Researcher: A glutamate projects from a strand of the flagellar protein FlbD, our target, at a site that also includes an arginine and a loop bearing proline and leucine.

The target sequence is: MSVFQVTHATSEVRLTINAANVIAVEQIPLSDCARIVFVNDSAMETKETYRSVRNYLKKALAPASKDAE

The starting minibinder is: SRAAVRRIARRLRGVRVTAREVREVLLAFARRHGLKVEESELSALIRKLEERGGTMPARDVVSLQQTVAYEAGRTVSRATALRDLSELLDELRQ

How do they meet?

Modeller: All the structures and effects on binding here are computer predictions, not measurements. The binder's Leu45, Arg52 and Met56 gather around target Leu30, while its Asp60, Ser63 and Leu64 lie against target Pro29. Along the binder's fourth helix, Ser63 hydrogen-bonds to target Arg35, and Thr67, Tyr70 and Glu71 face that glutamate, target Glu45.

Researcher: What happens with tryptophan in place of the binder's Tyr70?

Modeller: This candidate scores below the start, which remains the working design. Tyrosine rests against target His8, Met44 and Glu45, hydrogen-bonding to His8 and the Glu45 backbone. With tryptophan, the binder has no reliable placement, so the larger ring may disturb that arrangement in this sequence.

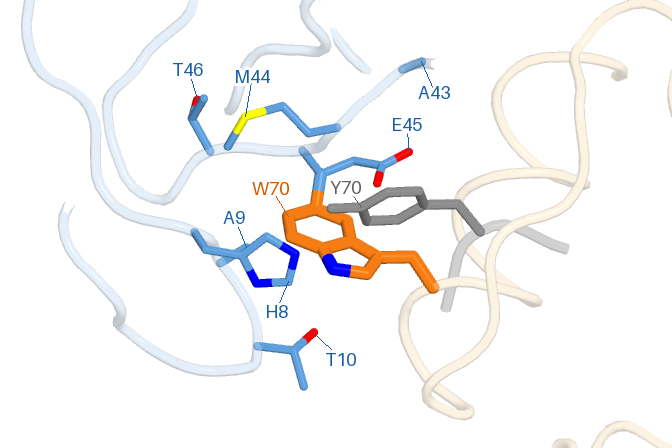
Tryptophan (orange) in place of binder Tyr70 (gray), with target residues in blue, including His8, Met44 and Glu45. Only one of the repeated predictions is pictured each time, with dashes for its possible hydrogen bonds; the discussion ignores those that don't recur across predictions.

Researcher: And arginine in place of Tyr70?

Modeller: It is expected to be a weaker binder. How it sits on the target is uncertain, but a flexible, charged chain is plausibly a poor substitute for a flat ring against target His8 and Met44.

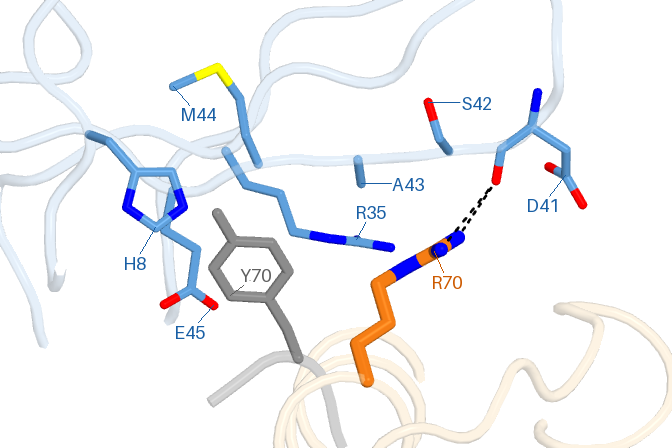
Arginine in place of binder Tyr70, with target His8, Arg35, Met44 and Glu45.

Researcher: What about phenylalanine in place of Lys48, on the binder's third helix?

Modeller: That scores below the working design. Lysine only grazes target Leu30, and the mutant yields no dependable complex. So slight a contact does not explain the loss.

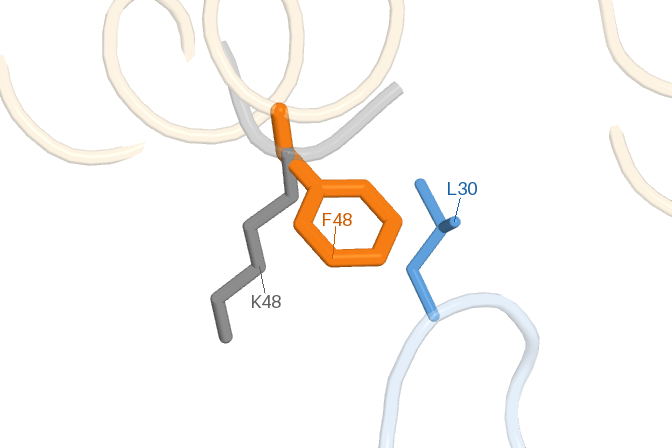
Phenylalanine in place of binder Lys48, overlaid on the earlier design's pose beside target Leu30.

Researcher: How does serine in place of the binder's Thr67 fare?

Modeller: It scores above the start and becomes the working design. Threonine hydrogen-bonds to target Arg35 and Glu45 and presses against Glu45. Serine keeps both bonds without that packing. Dropping the methyl group may let the hydroxyl fit more easily between the charged side chains.

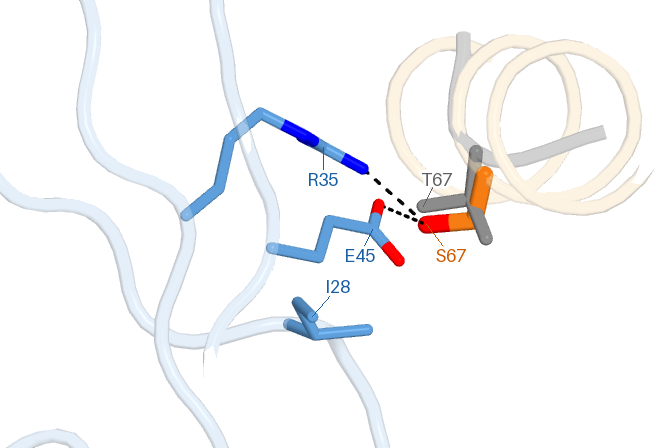
Serine in place of binder Thr67, with target Ile28, Arg35 and Glu45.

Researcher: With that serine present, what does tryptophan in place of Tyr70 do?

Modeller: The candidate is expected to be a weaker binder, so tyrosine stays. Here tyrosine lies against target Ala43 and Glu45, whereas tryptophan covers His8, Ala9, Thr10 and Glu45. Meanwhile, binder Lys48 loses a hydrogen bond to the backbone of target Leu30, suggesting that the wider coverage has a cost elsewhere.

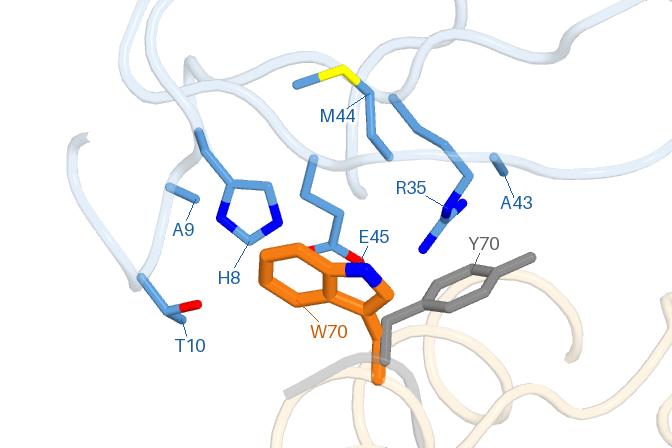
Tryptophan in place of binder Tyr70, with target His8, Ala9, Thr10, Ala43 and Glu45.

Researcher: And alanine in place of the binder's Ser67?

Modeller: It scores far below the working design. Alanine lacks the hydroxyl that bonds to target Arg35 and Glu45, and no trustworthy binding arrangement emerges. Being small is apparently not enough here.

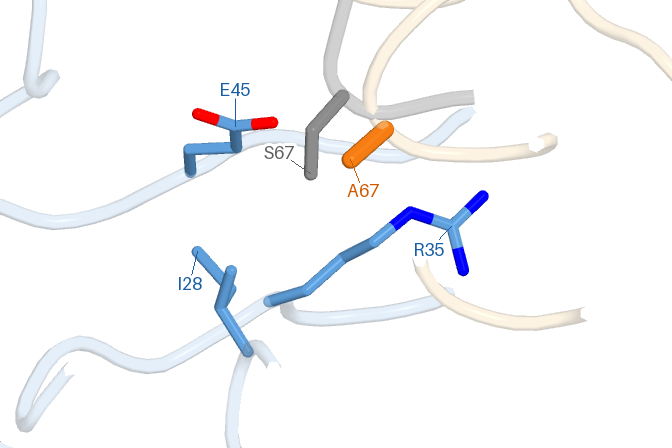
Alanine in place of binder Ser67, with target Ile28, Arg35 and Glu45.

Researcher: What comes of leucine in place of Phe29, on the binder's second helix?

Modeller: It scores about level with the working design and is not carried forward. Neither residue touches the target consistently. Other contacts shift, with binder Met56 moving from target Leu30 to Pro29, for example, but the changes bring no net benefit.

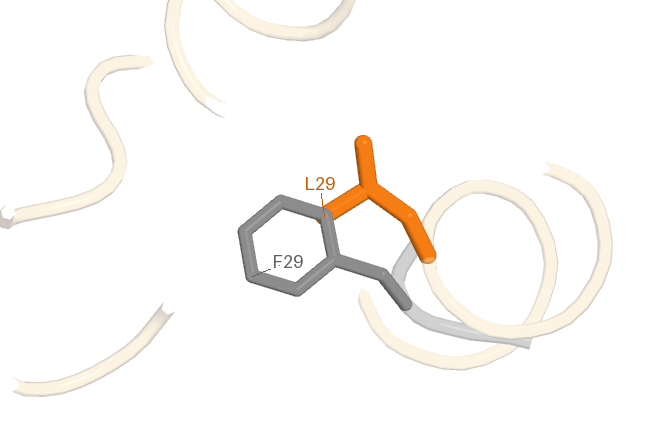
Leucine in place of binder Phe29, with no target residue near enough to draw.

Researcher: What about arginine in place of the binder's Glu71?

Modeller: This candidate is expected to be a stronger binder and becomes the working design. Glutamate puts a negative charge beside target Glu45, and arginine turns that likely repulsion into a salt bridge. Binder Tyr70 also gains contact with target Thr10 and a hydrogen bond to the Glu45 backbone, although binder Ser67 loses its bond to target Arg35.

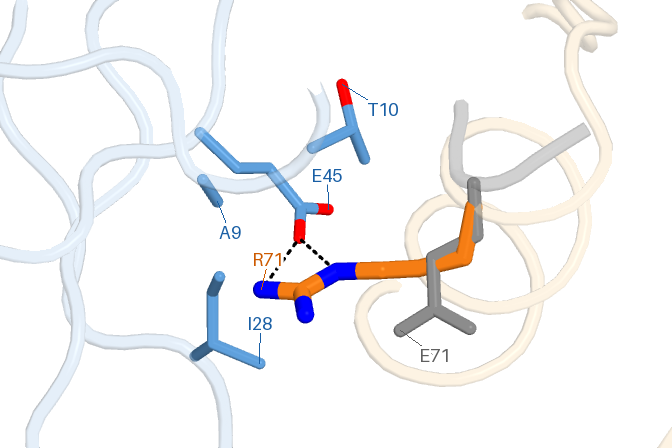
Arginine in place of binder Glu71, with target Ala9, Thr10, Ile28 and Glu45.

Researcher: And proline in place of the binder's Leu64?

Modeller: That mutation scores far below the working design. Leucine gives target Pro29 a nonpolar partner, and with proline the prediction cannot place the binder securely. Proline lacks the backbone hydrogen that helical bonding needs, so it probably distorts the fourth helix as well.

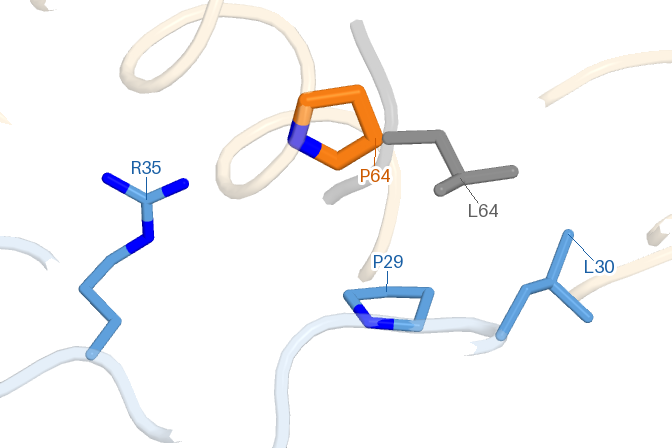
Proline in place of binder Leu64, with target Pro29, Leu30 and Arg35.

Researcher: How does glutamine in place of the binder's Tyr70 compare?

Modeller: A weaker binder is expected. Glutamine still touches target Met44 and Glu45, but loses Thr10 and bonds to the backbone of Ala43 instead of Glu45. Binder Ser67 regains its bond to target Arg35, while binder Leu49 leaves target Leu30. The polar contacts seem not to repay the lost packing.

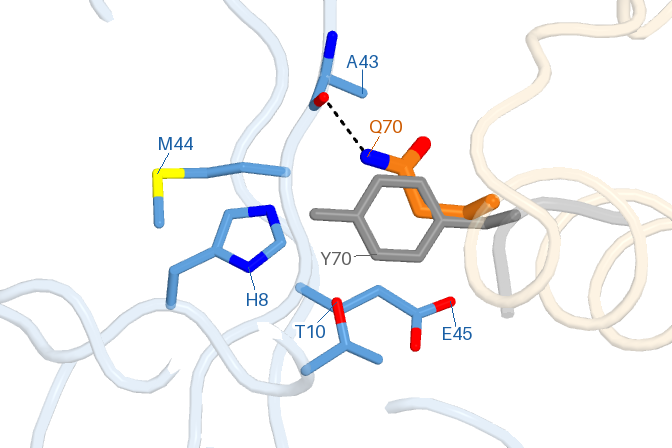
Glutamine in place of binder Tyr70, with target Thr10, Ala43, Met44 and Glu45.

Researcher: What about phenylalanine in place of Met56, on the binder's second strand?

Modeller: It scores far below the working design. Methionine nestles against target Leu30, while the mutant's position on the target is unresolved. Both side chains are nonpolar, but a rigid ring may not fit where a flexible chain does.

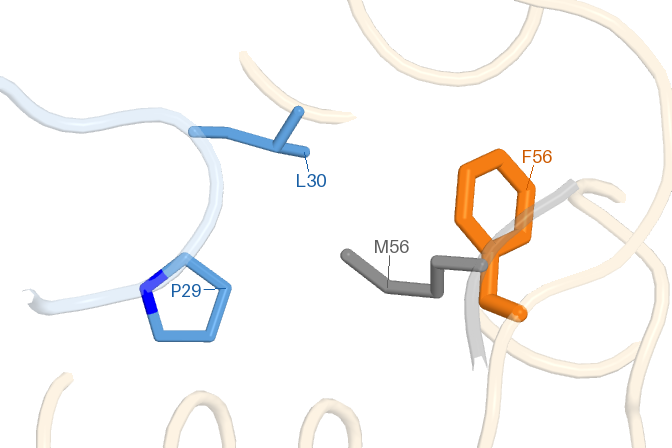
Phenylalanine in place of binder Met56, with target Pro29 and Leu30.

Researcher: The binder now carries Ser67 and Arg71. What happens with tryptophan in place of Tyr70?

Modeller: It scores above the working design and is kept. Tryptophan retains tyrosine's contacts with target Thr10, Met44 and Glu45, adds His8 and Ala9, and hydrogen-bonds to the backbone of Ala43 instead of Glu45. This candidate differs from the previous tryptophan candidate only at binder position 71, so the benefit depends on that neighbour. Perhaps the salt bridge holds the helix where the larger ring can settle.

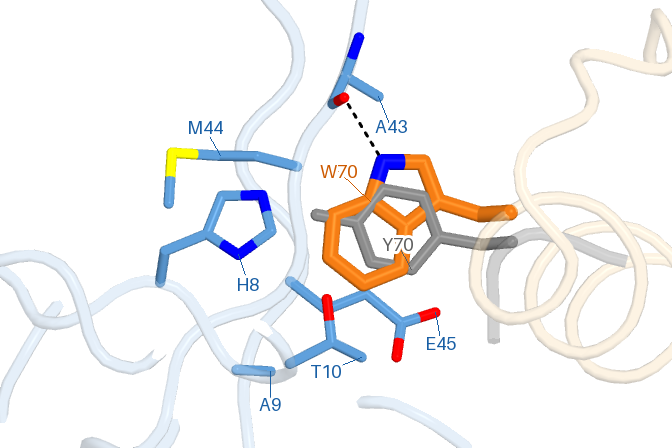
Tryptophan in place of binder Tyr70, with target His8, Ala9, Thr10, Ala43, Met44 and Glu45.

Researcher: And histidine in place of the binder's Arg71?

Modeller: That is expected to be a weaker binder. The salt bridge to target Glu45 becomes a hydrogen bond. Histidine is shorter and mostly uncharged at neutral pH, which probably makes it a poorer partner for the carboxylate.

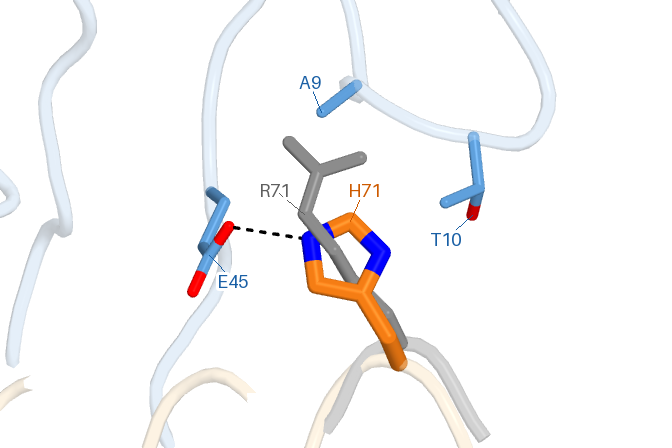
Histidine in place of binder Arg71, with target Ala9, Thr10 and Glu45.

Researcher: What does methionine in place of the binder's Ser67 give?

Modeller: A candidate that scores far below the working design. Methionine cannot reproduce serine's hydrogen bond to target Glu45, and no convincing complex is found. Its length may also crowd the interface.

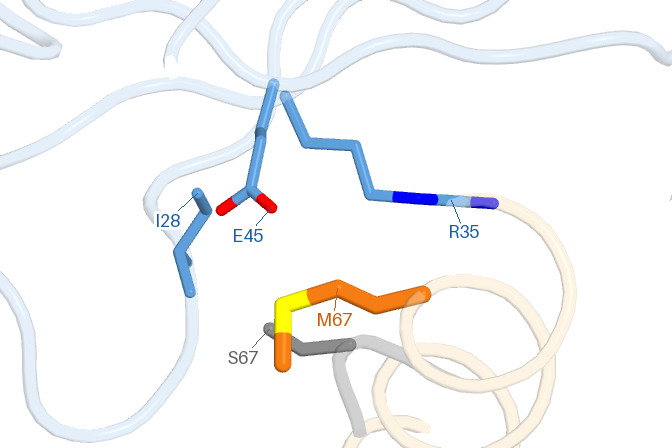
Methionine in place of binder Ser67, with target Ile28, Arg35 and Glu45.

Researcher: How about serine in place of Asp60, on the binder's fourth helix?

Modeller: It scores below the working design. Aspartate leans on target Pro29, which serine hardly reaches. Binder Ser63 also loses its backbone and side-chain hydrogen bonds to target Arg35, and binder Met56 slides from target Leu30 to Pro29. A new contact between binder Gln66 and target Arg35 apparently does not compensate.

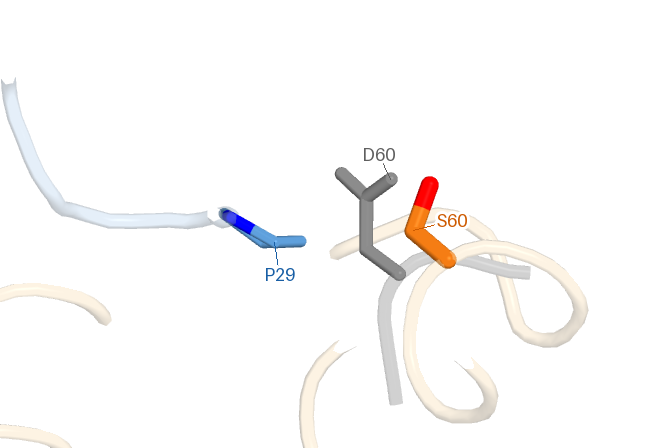
Serine in place of binder Asp60, with target Pro29.

Researcher: And threonine in place of Asp60?

Modeller: This too is expected to be a weaker binder. Threonine preserves the contact with target Pro29, yet both bonds from binder Ser63 to target Arg35 disappear again. Together, the two mutations suggest that aspartate helps maintain that neighbouring pairing, possibly by attracting the arginine.

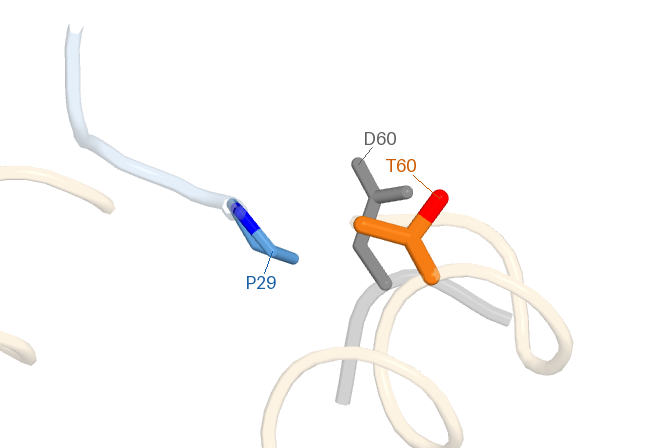
Threonine in place of binder Asp60, with target Pro29.

Researcher: What happens with histidine in place of the binder's Ser67?

Modeller: The candidate scores far below the working design. Histidine keeps a hydrogen bond to target Glu45 and adds packing against Ile28 and Glu45. However, the binder loses Ser63's side-chain bond to target Arg35, Trp70's bond to the target Ala43 backbone, and Arg71's salt bridge. The ring appears to make room for itself at its neighbours' expense.

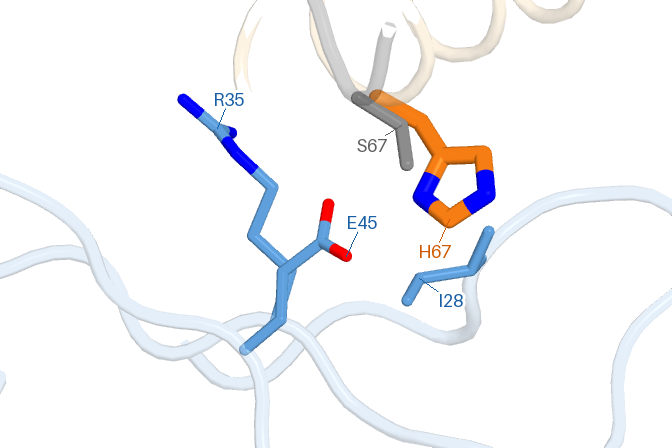
Histidine in place of binder Ser67, with target Ile28, Arg35 and Glu45.

Researcher: And isoleucine in place of Ser67?

Modeller: A much weaker binder is expected. The hydroxyl that bonds to target Glu45 is gone, and the binding geometry becomes uncertain. A branched, nonpolar group is probably ill suited to this tight, charged spot.

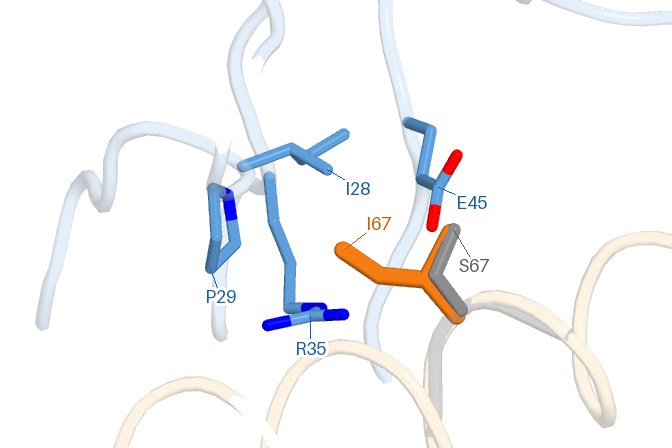
Isoleucine in place of binder Ser67, overlaid on the earlier design's pose with target Ile28, Pro29, Arg35 and Glu45.

Researcher: What about histidine in place of the binder's Trp70?

Modeller: It scores far below the working design. The smaller ring keeps target Met44 and Glu45 but gives up His8, Ala9 and Thr10, and its hydrogen bond moves from the backbone of Ala43 to that of Glu45. Binder Arg71 also loses its salt bridge, another hint that these two binder positions support each other.

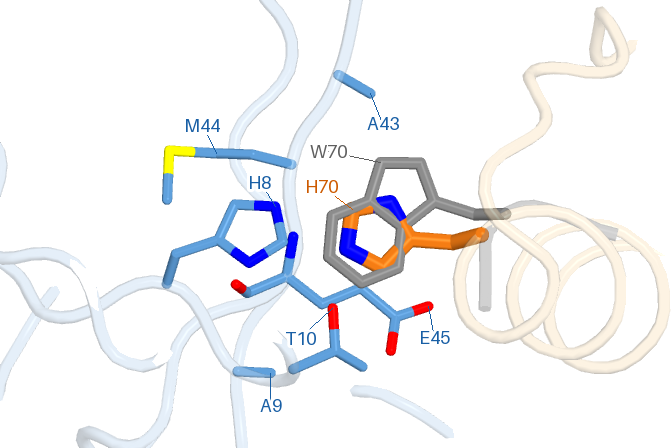
Histidine in place of binder Trp70, with target His8, Ala9, Thr10, Ala43, Met44 and Glu45.

Researcher: Which design comes out best overall?

Modeller: The one with serine in place of Thr67, tryptophan in place of Tyr70 and arginine in place of Glu71. It is expected to be a much stronger binder than the start, and its interface is predicted with confidence.

Its sequence is: SRAAVRRIARRLRGVRVTAREVREVLLAFARRHGLKVEESELSALIRKLEERGGTMPARDVVSLQQSVAWRAGRTVSRATALRDLSELLDELRQ

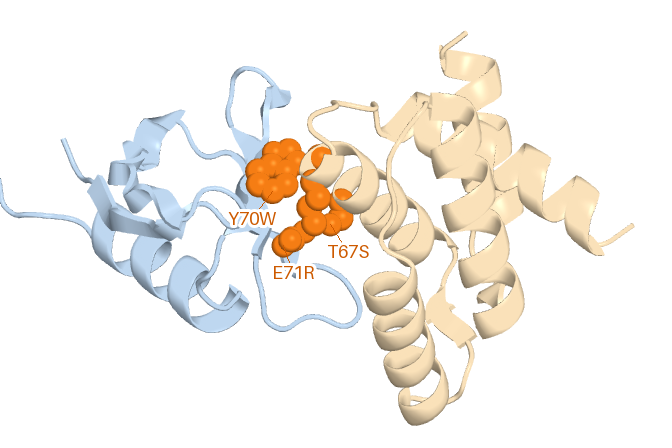
The whole final complex, with the target pale blue, the binder pale orange and the side chains that differ from the start as orange spheres.

Researcher: So what does this target want from a binder?

Modeller: Around target Glu45, the predictions favor a small hydroxyl side chain at binder position 67, a long positive one at 71 and a broad aromatic ring at 70. Tryptophan there spans target His8 to Thr10 and Met44, but scores above tyrosine only with binder Arg71 present. At the target's loop, they favor keeping binder Leu45, Lys48, Leu49, Arg52 and Met56 around Leu30, and binder Asp60, Ser63 and Leu64 against Pro29, with Ser63 also bonding to target Arg35.

On the binder, they argue against a negative charge at 71, bulk or a missing hydroxyl at 67, smaller or flexible polar residues at 70, serine or threonine at 60, phenylalanine at 48 or 56, and proline at 64.